Biochemist: The target is a Deinococcus protein containing an RNA polymerase sigma-70 region 2 domain.

Its sequence, possibly just one domain, is: MEQDLRDIFRDPSSDQALQDSAILLQGLADGDEAALCLLHRQYAGQLLTLAMRQGLSNPEQAVEDAFMLMYRSAGCFTRCALEPSIWIIGMAFWHFRRMRSDSVGSP

The starting 73-residue minibinder is: SEEETKDLIFSILAAKKEPNPEEILNKKYDELKERLSKDFIDFLIEFVEEFPEKFPKKFKKFLIKFLKKLKND

Folding the sequences together gives this model.
């Protein structure tokens, strides 16, 4: 029997990234700390760039706090029919915006 | 509660996936007026403007108009 191309088509670099985000968010909802670590690996760079663009005084801490917010709020993702990346970025943007508001005196 | 507010916010954004998102949001108008603070309305406007490629242009245009009406009502 000829070896098929399933190894190529099942390479994580092609389709699995989108499934991994939804699976990882479900893992967060189930309290899986390993899922939190993997989400951090995937999204921390994007979120750090966003936090820096928002003018936050400590953007690295803001990113870590945003992941903790996602961890606490992952049940919300499982109840909505929203794309994982929009939910993740939305939760982080919400947190960063609130941190900006708490930084009184920054025009 | 904060959890209910998050559910409400993301249900608004999830309307983008519906065939008639305007009808969905208009049906929720009175609920949203009662439950959303002006700060959360501002968040939604800012988020959709910051990430325009994540939202269809028609949906974004309607949503911003809808949210501004909601804020001022």
């Amino acid at each position: 029997m000829e070896q098929d191309l399933r190894d190529i088509f099942r390479d994580p670099s092609s389709d699995q990234a989108l499934q991994d985000s939804a699976i990882l968010l479900q893992g967060l909802a189930d309290g899986d700390e390993a899922a939190l670590c993997l989400l951090h690996r995937q999204y921390a760079g994007q979120l750090l760039t966003l936090a820096m663009r928002q003018g936050l005084s400590n953007p690295e801490q803001a990113v870590e706090d945003a992941f903790m917010l996602m961890y606490r709020s992952a049940g919300c993702f499982t109840r909505c029919a929203l794309e994982p990346s929009i939910w993740i970025i939305g939760m982080a943007f919400w947190h960063f915006r609130r941190m900006r508001s708490d930084s009184v005196g920054s025009p | 509660s904060e959890e209910e507010t998050k559910d409400l916010i993301f249900s608004i954004l999830a309307a983008k996936k519906e065939p008639n998102p305007e009808e969905i949001l208009n049906k929720k108008y009175d609920e949203l007026k009662e439950r959303l603070s002006k700060d959360f309305i501002d968040f939604l406007i800012e988020f959709v403007e910051e990430f325009p490629e994540k939202f269809p242009k028609k949906f974004k245009k309607f949503l911003i108009k809808f949210l501004k009406k909601l804020k001022n009502d």

What is the site like?

Structural biologist: It is mostly helical, with target I86, M91, F93 and W94 bordered by R53, R79 and R97. Binder helices 1 and 3 face it. All structures and outcomes here are computed predictions, with no binding measured.

Biochemist: In the first round, what does mutating the binder to K6A/F51L do to complex formation?

Structural biologist: It is predicted to be disfavoured. A6 keeps contact with target M91 but loses lysine's hydrogen bond to S73. Loop residue F51 rests against target L50, I89 and F93, whereas leucine only grazes I86. Either loss could matter.

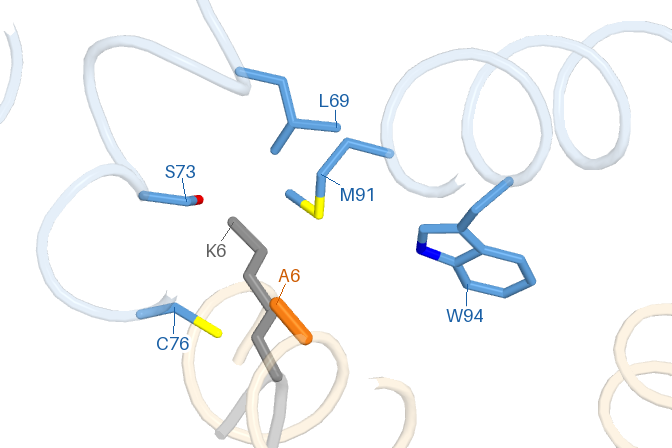
K6A beside target S73, C76 and M91, with the old side chain gray, the new one orange and target residues blue. Each close-up shows one of several predicted models, with close polar atoms joined by dashes; some don't hold up in repeat predictions, and the text doesn't count them.

Biochemist: If F10K/K16R were made, would binding suffer?

Structural biologist: Yes, predicted binding suffers badly, with no reliable placement of the binder. F10 normally sits among target L82, W87, G90 and M91, where burying a charge is probably costly. K16R also alters a partner of target E83.

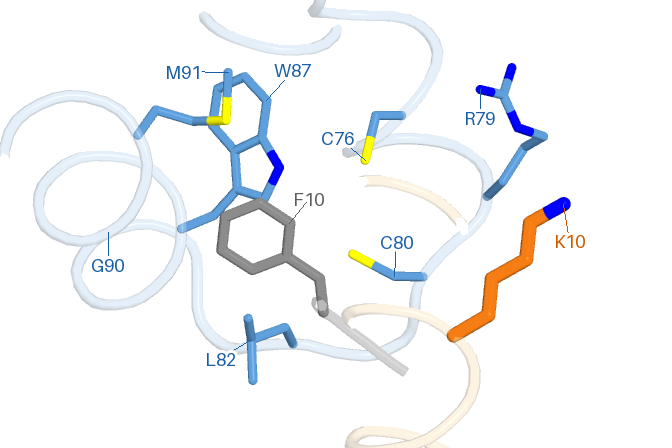
F10K, laid onto the earlier pose, near target L82, W87 and M91.

Biochemist: How would you describe the impact of F40V/F43M?

Structural biologist: Negligible, by prediction, so neither mutation is kept. V40 loses contact with target W94, while M43 still meets F93, W94 and R97, suggesting a flexible hydrophobic chain can replace that ring.

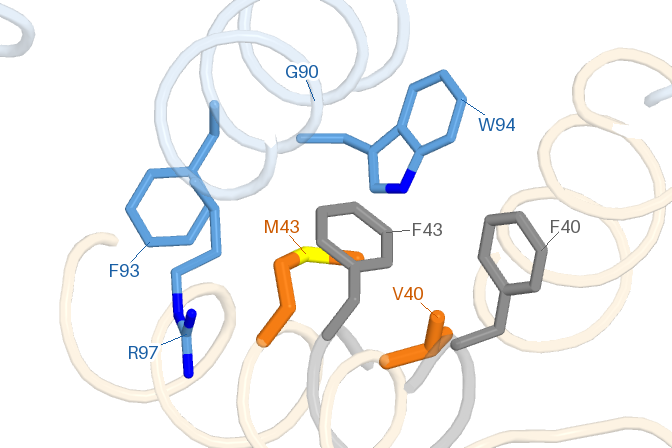
F40V/F43M near target F93, W94 and R97.

Biochemist: Predict the outcome of D7E/D42N.

Structural biologist: Complex formation is predicted to be strongly disfavoured. Yet position 7 keeps its salt bridge to target R79, and 42 still only brushes R97. Some packing on target G90, I86 and E83 disappears elsewhere, but the contacts don't explain so large a drop.

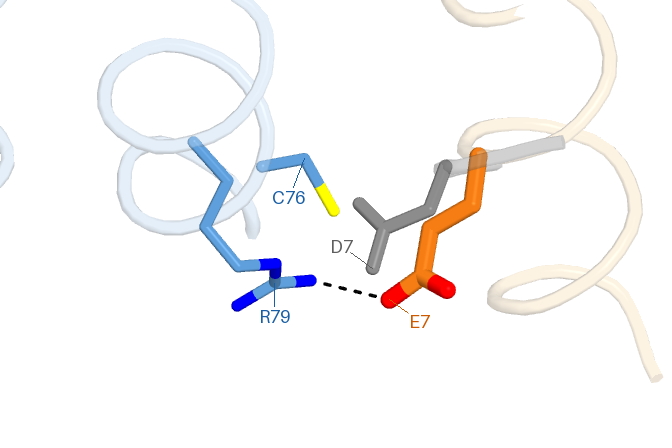
D7E beside target C76 and R79.

Biochemist: Would binding suffer with E3K/L13I/E50P?

Structural biologist: Yes, severely in the model, which finds no dependable complex. Originally E3 and E50 pair with target R79 and R53, and L13 touches L82. Charge reversal and a proline within helix 3 are both plausible causes.

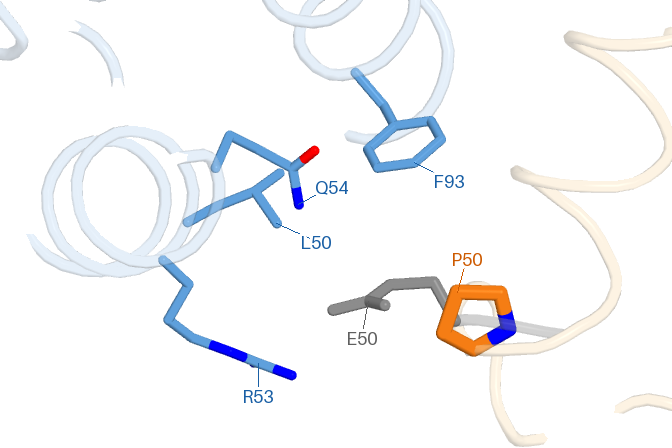
E50P, laid onto the earlier pose, near target R53 and F93.

Biochemist: What impact does L13F/D42N/F43V have?

Structural biologist: Negative, the prediction says. F13 still touches target L82, but the short V43 no longer reaches W94. N42 makes no lasting contact, and binder D39 loses its salt bridge to target R97.

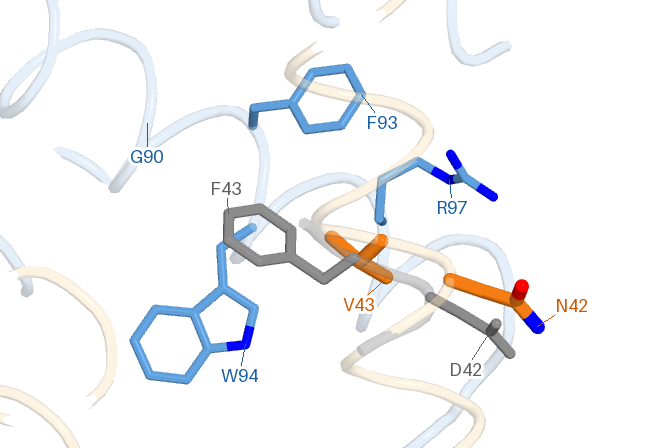
F43V and D42N near target F93, W94 and R97.

Biochemist: What is your prediction for K6G/D39N?

Structural biologist: Complex formation is expected to be disfavoured. Glycine gives up the hydrogen bond to target S73 and may loosen helix 1. Neutral N39 hydrogen-bonds to target R97 but cannot form the salt bridge.

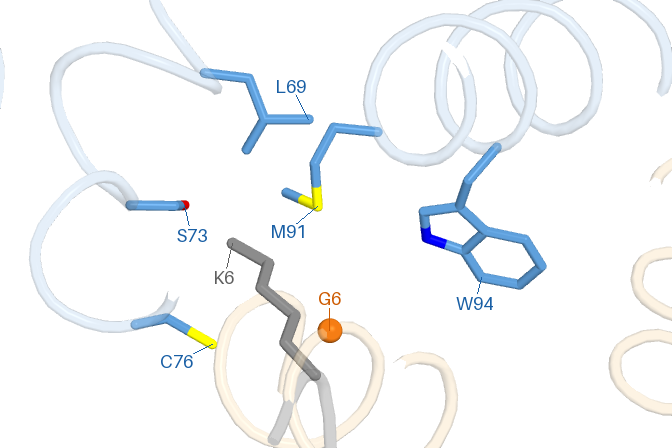
K6G near target S73 and M91.

Biochemist: If K6F/S11N/K16Y were made, would binding suffer?

Structural biologist: No, predicted binding improves, making this the best design so far. F6 trades a hydrogen bond for packing across target L69, S73, C76, M91 and W94. N11 skims target R79 and C80, while Y16 keeps I86 but loses the E83 salt bridge. The ring at 6 plausibly fills a largely nonpolar patch, though its contribution isn't isolated. All three mutations carry forward.

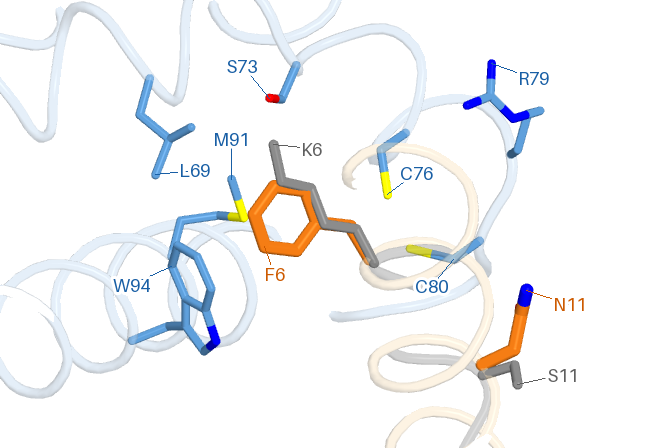
K6F and S11N near target L69, C76, R79, M91 and W94.

Biochemist: On that background, how would you describe D42T/F47H?

Structural biologist: Strongly negative in the prediction, with the binder's placement uncertain. D42 has little contact to lose, but F47 covers target I86, I89, G90 and F93, a surface probably ill suited to polar histidine.

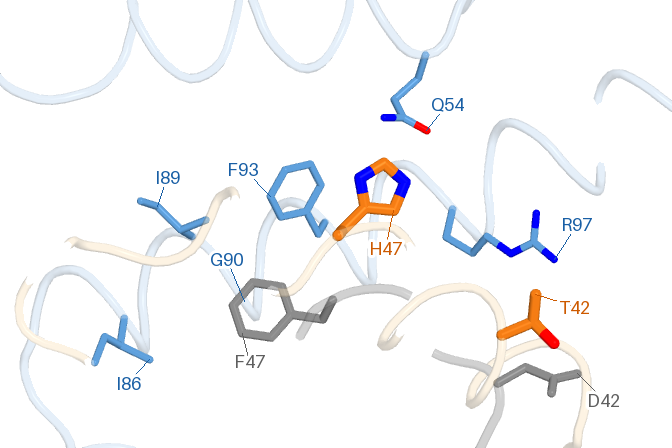
D42T/F47H near target I86, I89, F93 and R97.

Biochemist: Predict the effect of E3Q/F10M.

Structural biologist: The complex is predicted to be heavily disfavoured. Q3 touches target C76 instead of pairing with R79, and M10 retains target L82, W87 and G90 but loses M91. The missing charge, the missing ring or both may be responsible.

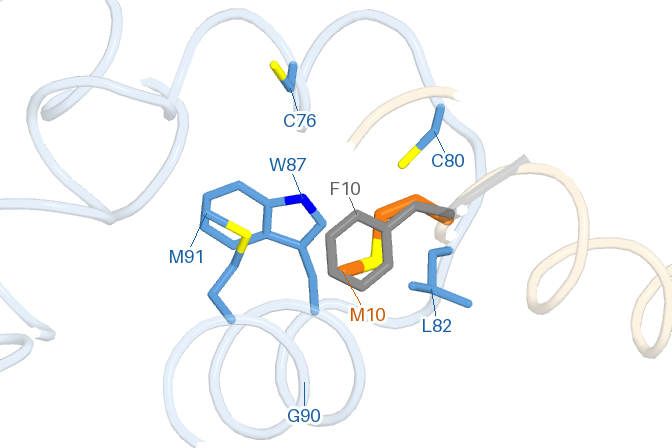
F10M among target L82, W87, G90 and M91.

Biochemist: Would D42E/F47L hurt binding?

Structural biologist: Yes, modelled binding weakens. E42 gains a salt bridge to target R97, but L47 keeps only G90 and F93, losing I86 and I89. The reduced hydrophobic coverage seems to outweigh the new charge pair.

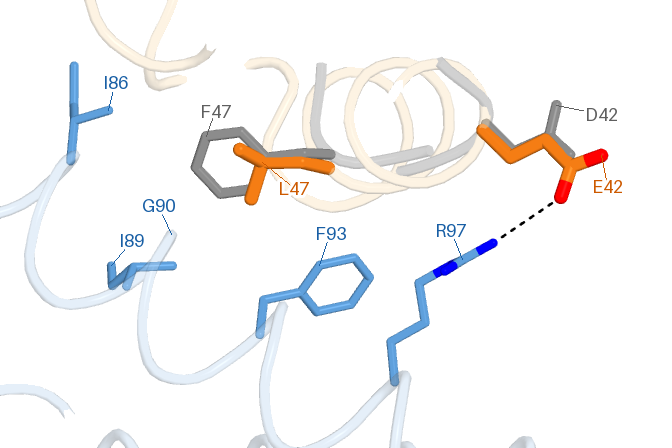
D42E/F47L near target I86, I89, F93 and R97.

Biochemist: And the impact of E2D/F47Q/E50M?

Structural biologist: Very negative, as computed, with no trustworthy arrangement to inspect. The mutations shorten a partner of target R98, alter position 50's contact with F93 and put an amide against nonpolar surface at 47. I suspect the amide, but cannot separate them.

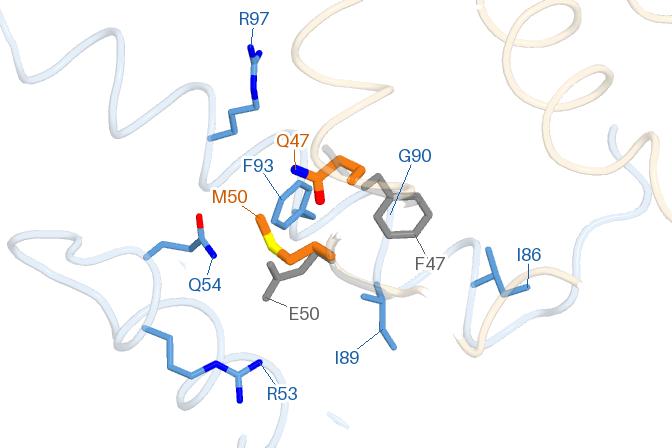
F47Q and E50M, laid onto the earlier pose, near target R53, I89 and F93.

Biochemist: How does L13D/F51M/F55Y affect complex formation?

Structural biologist: It is predicted to be greatly disfavoured, and no clear binding mode emerges. Beforehand, L13 grazes target L82, F51 covers L50, I89 and F93, and F55 meets I86. Added polarity and a lost ring may both suit those nonpolar partners poorly.

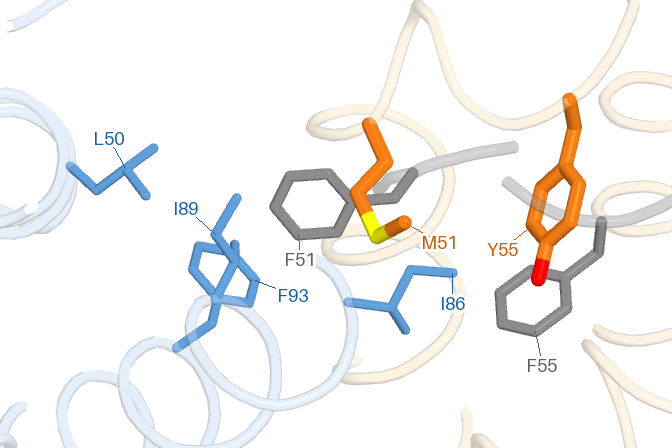
F51M and F55Y near target L50, I86, I89 and F93.

Biochemist: If F6L/F40W/K54L were made, would binding suffer?

Structural biologist: No, it is expected to hold steady, so the best design so far stays. L6 keeps only target M91 and W94, while W40 and L54 preserve contacts with W94 and I86 respectively. Leucine may suffice at 6, or the other mutations may compensate.

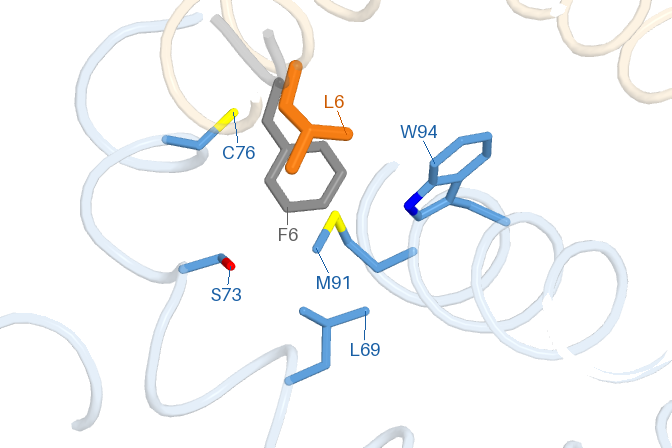
F6L near target M91 and W94.

Biochemist: How would you describe F6W/L13V?

Structural biologist: Sharply negative, by prediction. W6 loses target L69 and S73 despite being larger, suggesting a poor shape match. V13 touches target L82, while binder F55 leaves target I86.

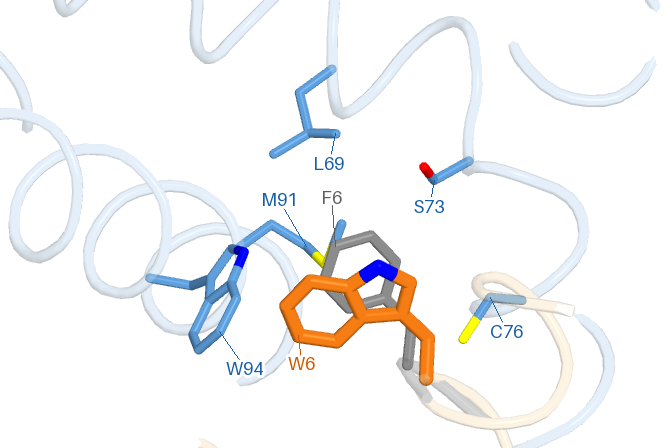
F6W near target L69, S73, C76, M91 and W94.

Biochemist: Predict the outcome of F6W/L13F.

Structural biologist: Complex formation is again predicted to be strongly disfavoured. W6 retains just target M91 and W94, and position 13 shifts from target L82 to I86. Tryptophan is the shared suspect in these two rounds, though never tested alone.

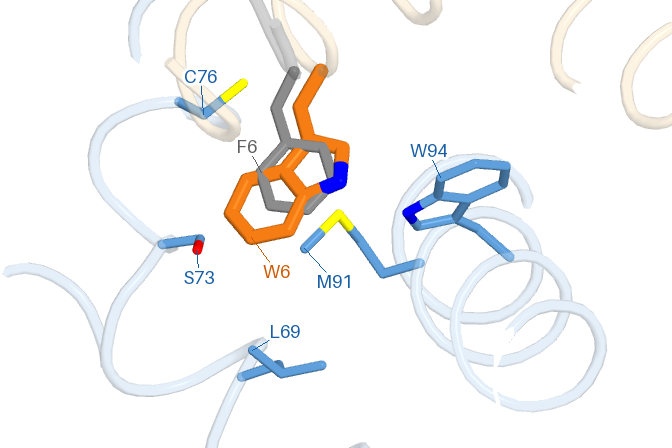
F6W beside target C76, M91 and W94.

Biochemist: Would binding suffer with D39E/K54F?

Structural biologist: No, it is predicted to improve, and both mutations are kept. F54 reaches target I89 as well as I86, whereas E39 gives up the salt bridge to target R97, only brushing it and R98. Wider hydrophobic coverage seems the likelier explanation.

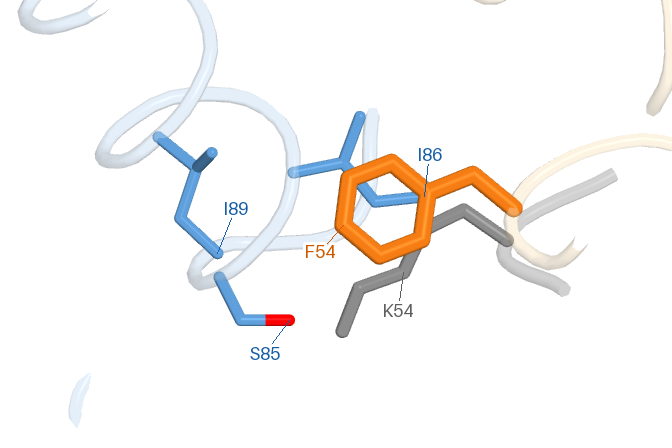
K54F beside target I86 and I89.

Biochemist: What is the impact of adding D42E/L70I?

Structural biologist: Positive, in the prediction, giving a new best design so far. The longer E42 forms a salt bridge with target R97, which aspartate hardly reaches, this time with binder F47 intact. Binder T5 also gains target W94. Position 70, in helix 4, has no persistent target contact either way, though an indirect effect is possible.

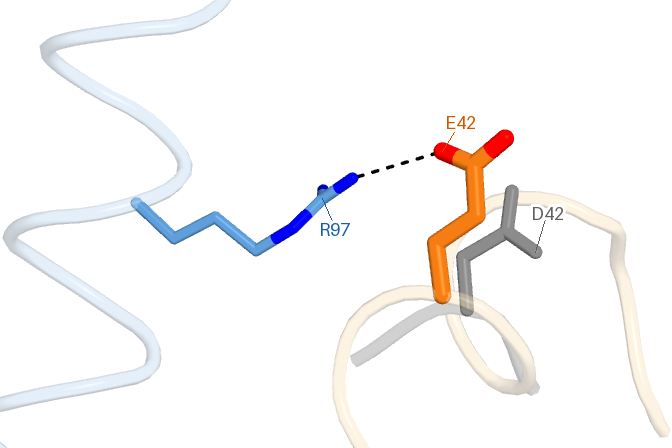
D42E beside target R97.

Biochemist: What do you predict for F6Q/F47W?

Structural biologist: Complex formation is expected to be much less favourable. Q6 hydrogen-bonds to target S73 but abandons L69, C76 and W94, and W47 loses target I89. Binder E2's salt bridge to target R72 also goes. One hydrogen bond apparently cannot repay those losses.

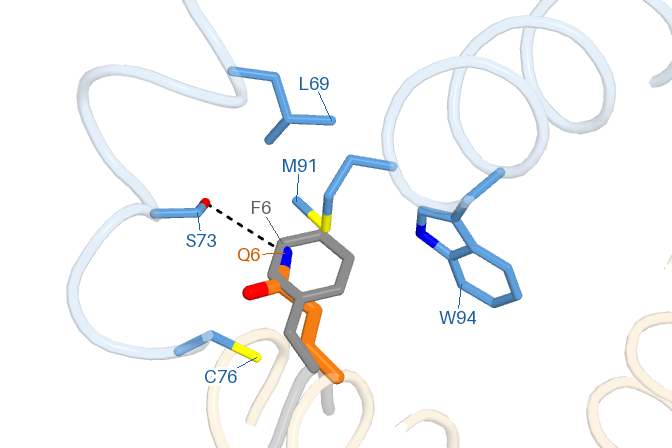
F6Q near target S73, M91 and W94.

Biochemist: Which design is best overall?

Structural biologist: The one carrying K6F/S11N/K16Y/D39E/D42E/K54F/L70I, predicted to be far better than the start. In its confidently modelled interface, Y16 hydrogen-bonds to target E83 and E39 pairs with target R98.

Its sequence is: SEEETFDLIFNILAAYKEPNPEEILNKKYDELKERLSKEFIEFLIEFVEEFPEFFPKKFKKFLIKFLKKIKND

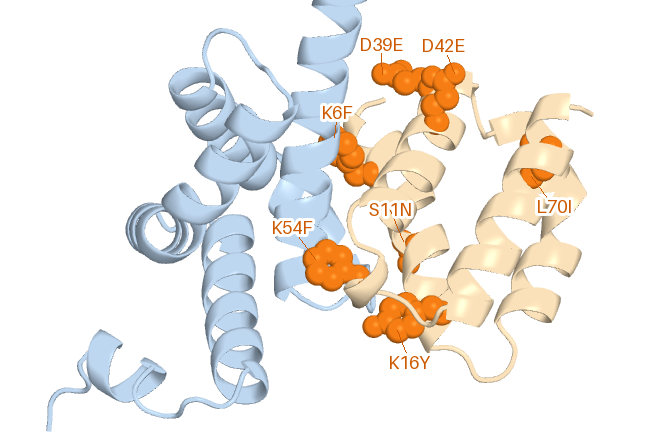
The final complex, with the target pale blue, the binder pale orange and side chains that differ from the start as orange spheres.

Biochemist: So what does this target want from a binder?

Structural biologist: The predictions favour a phenylalanine-rich core: binder F6 and F10 on the target surface around M91, and F47, F51 and F54 across target I86, I89 and F93. Binder positions 40 and 43, beside target W94, appear to tolerate some hydrophobic alternatives.

Around that core, they favour acids that reach the target's arginines: binder E3 and D7 at R79, E42 and E46 at R97, and E50 at R53. Length may matter as well as charge.

They argue against polar residues at binder 10 or 47, tiny side chains or tryptophan at 6, shrinking 47 or 51, reversing the charge at 3, and proline in helix 3. Every round combines mutations, so each single-position preference remains an inference.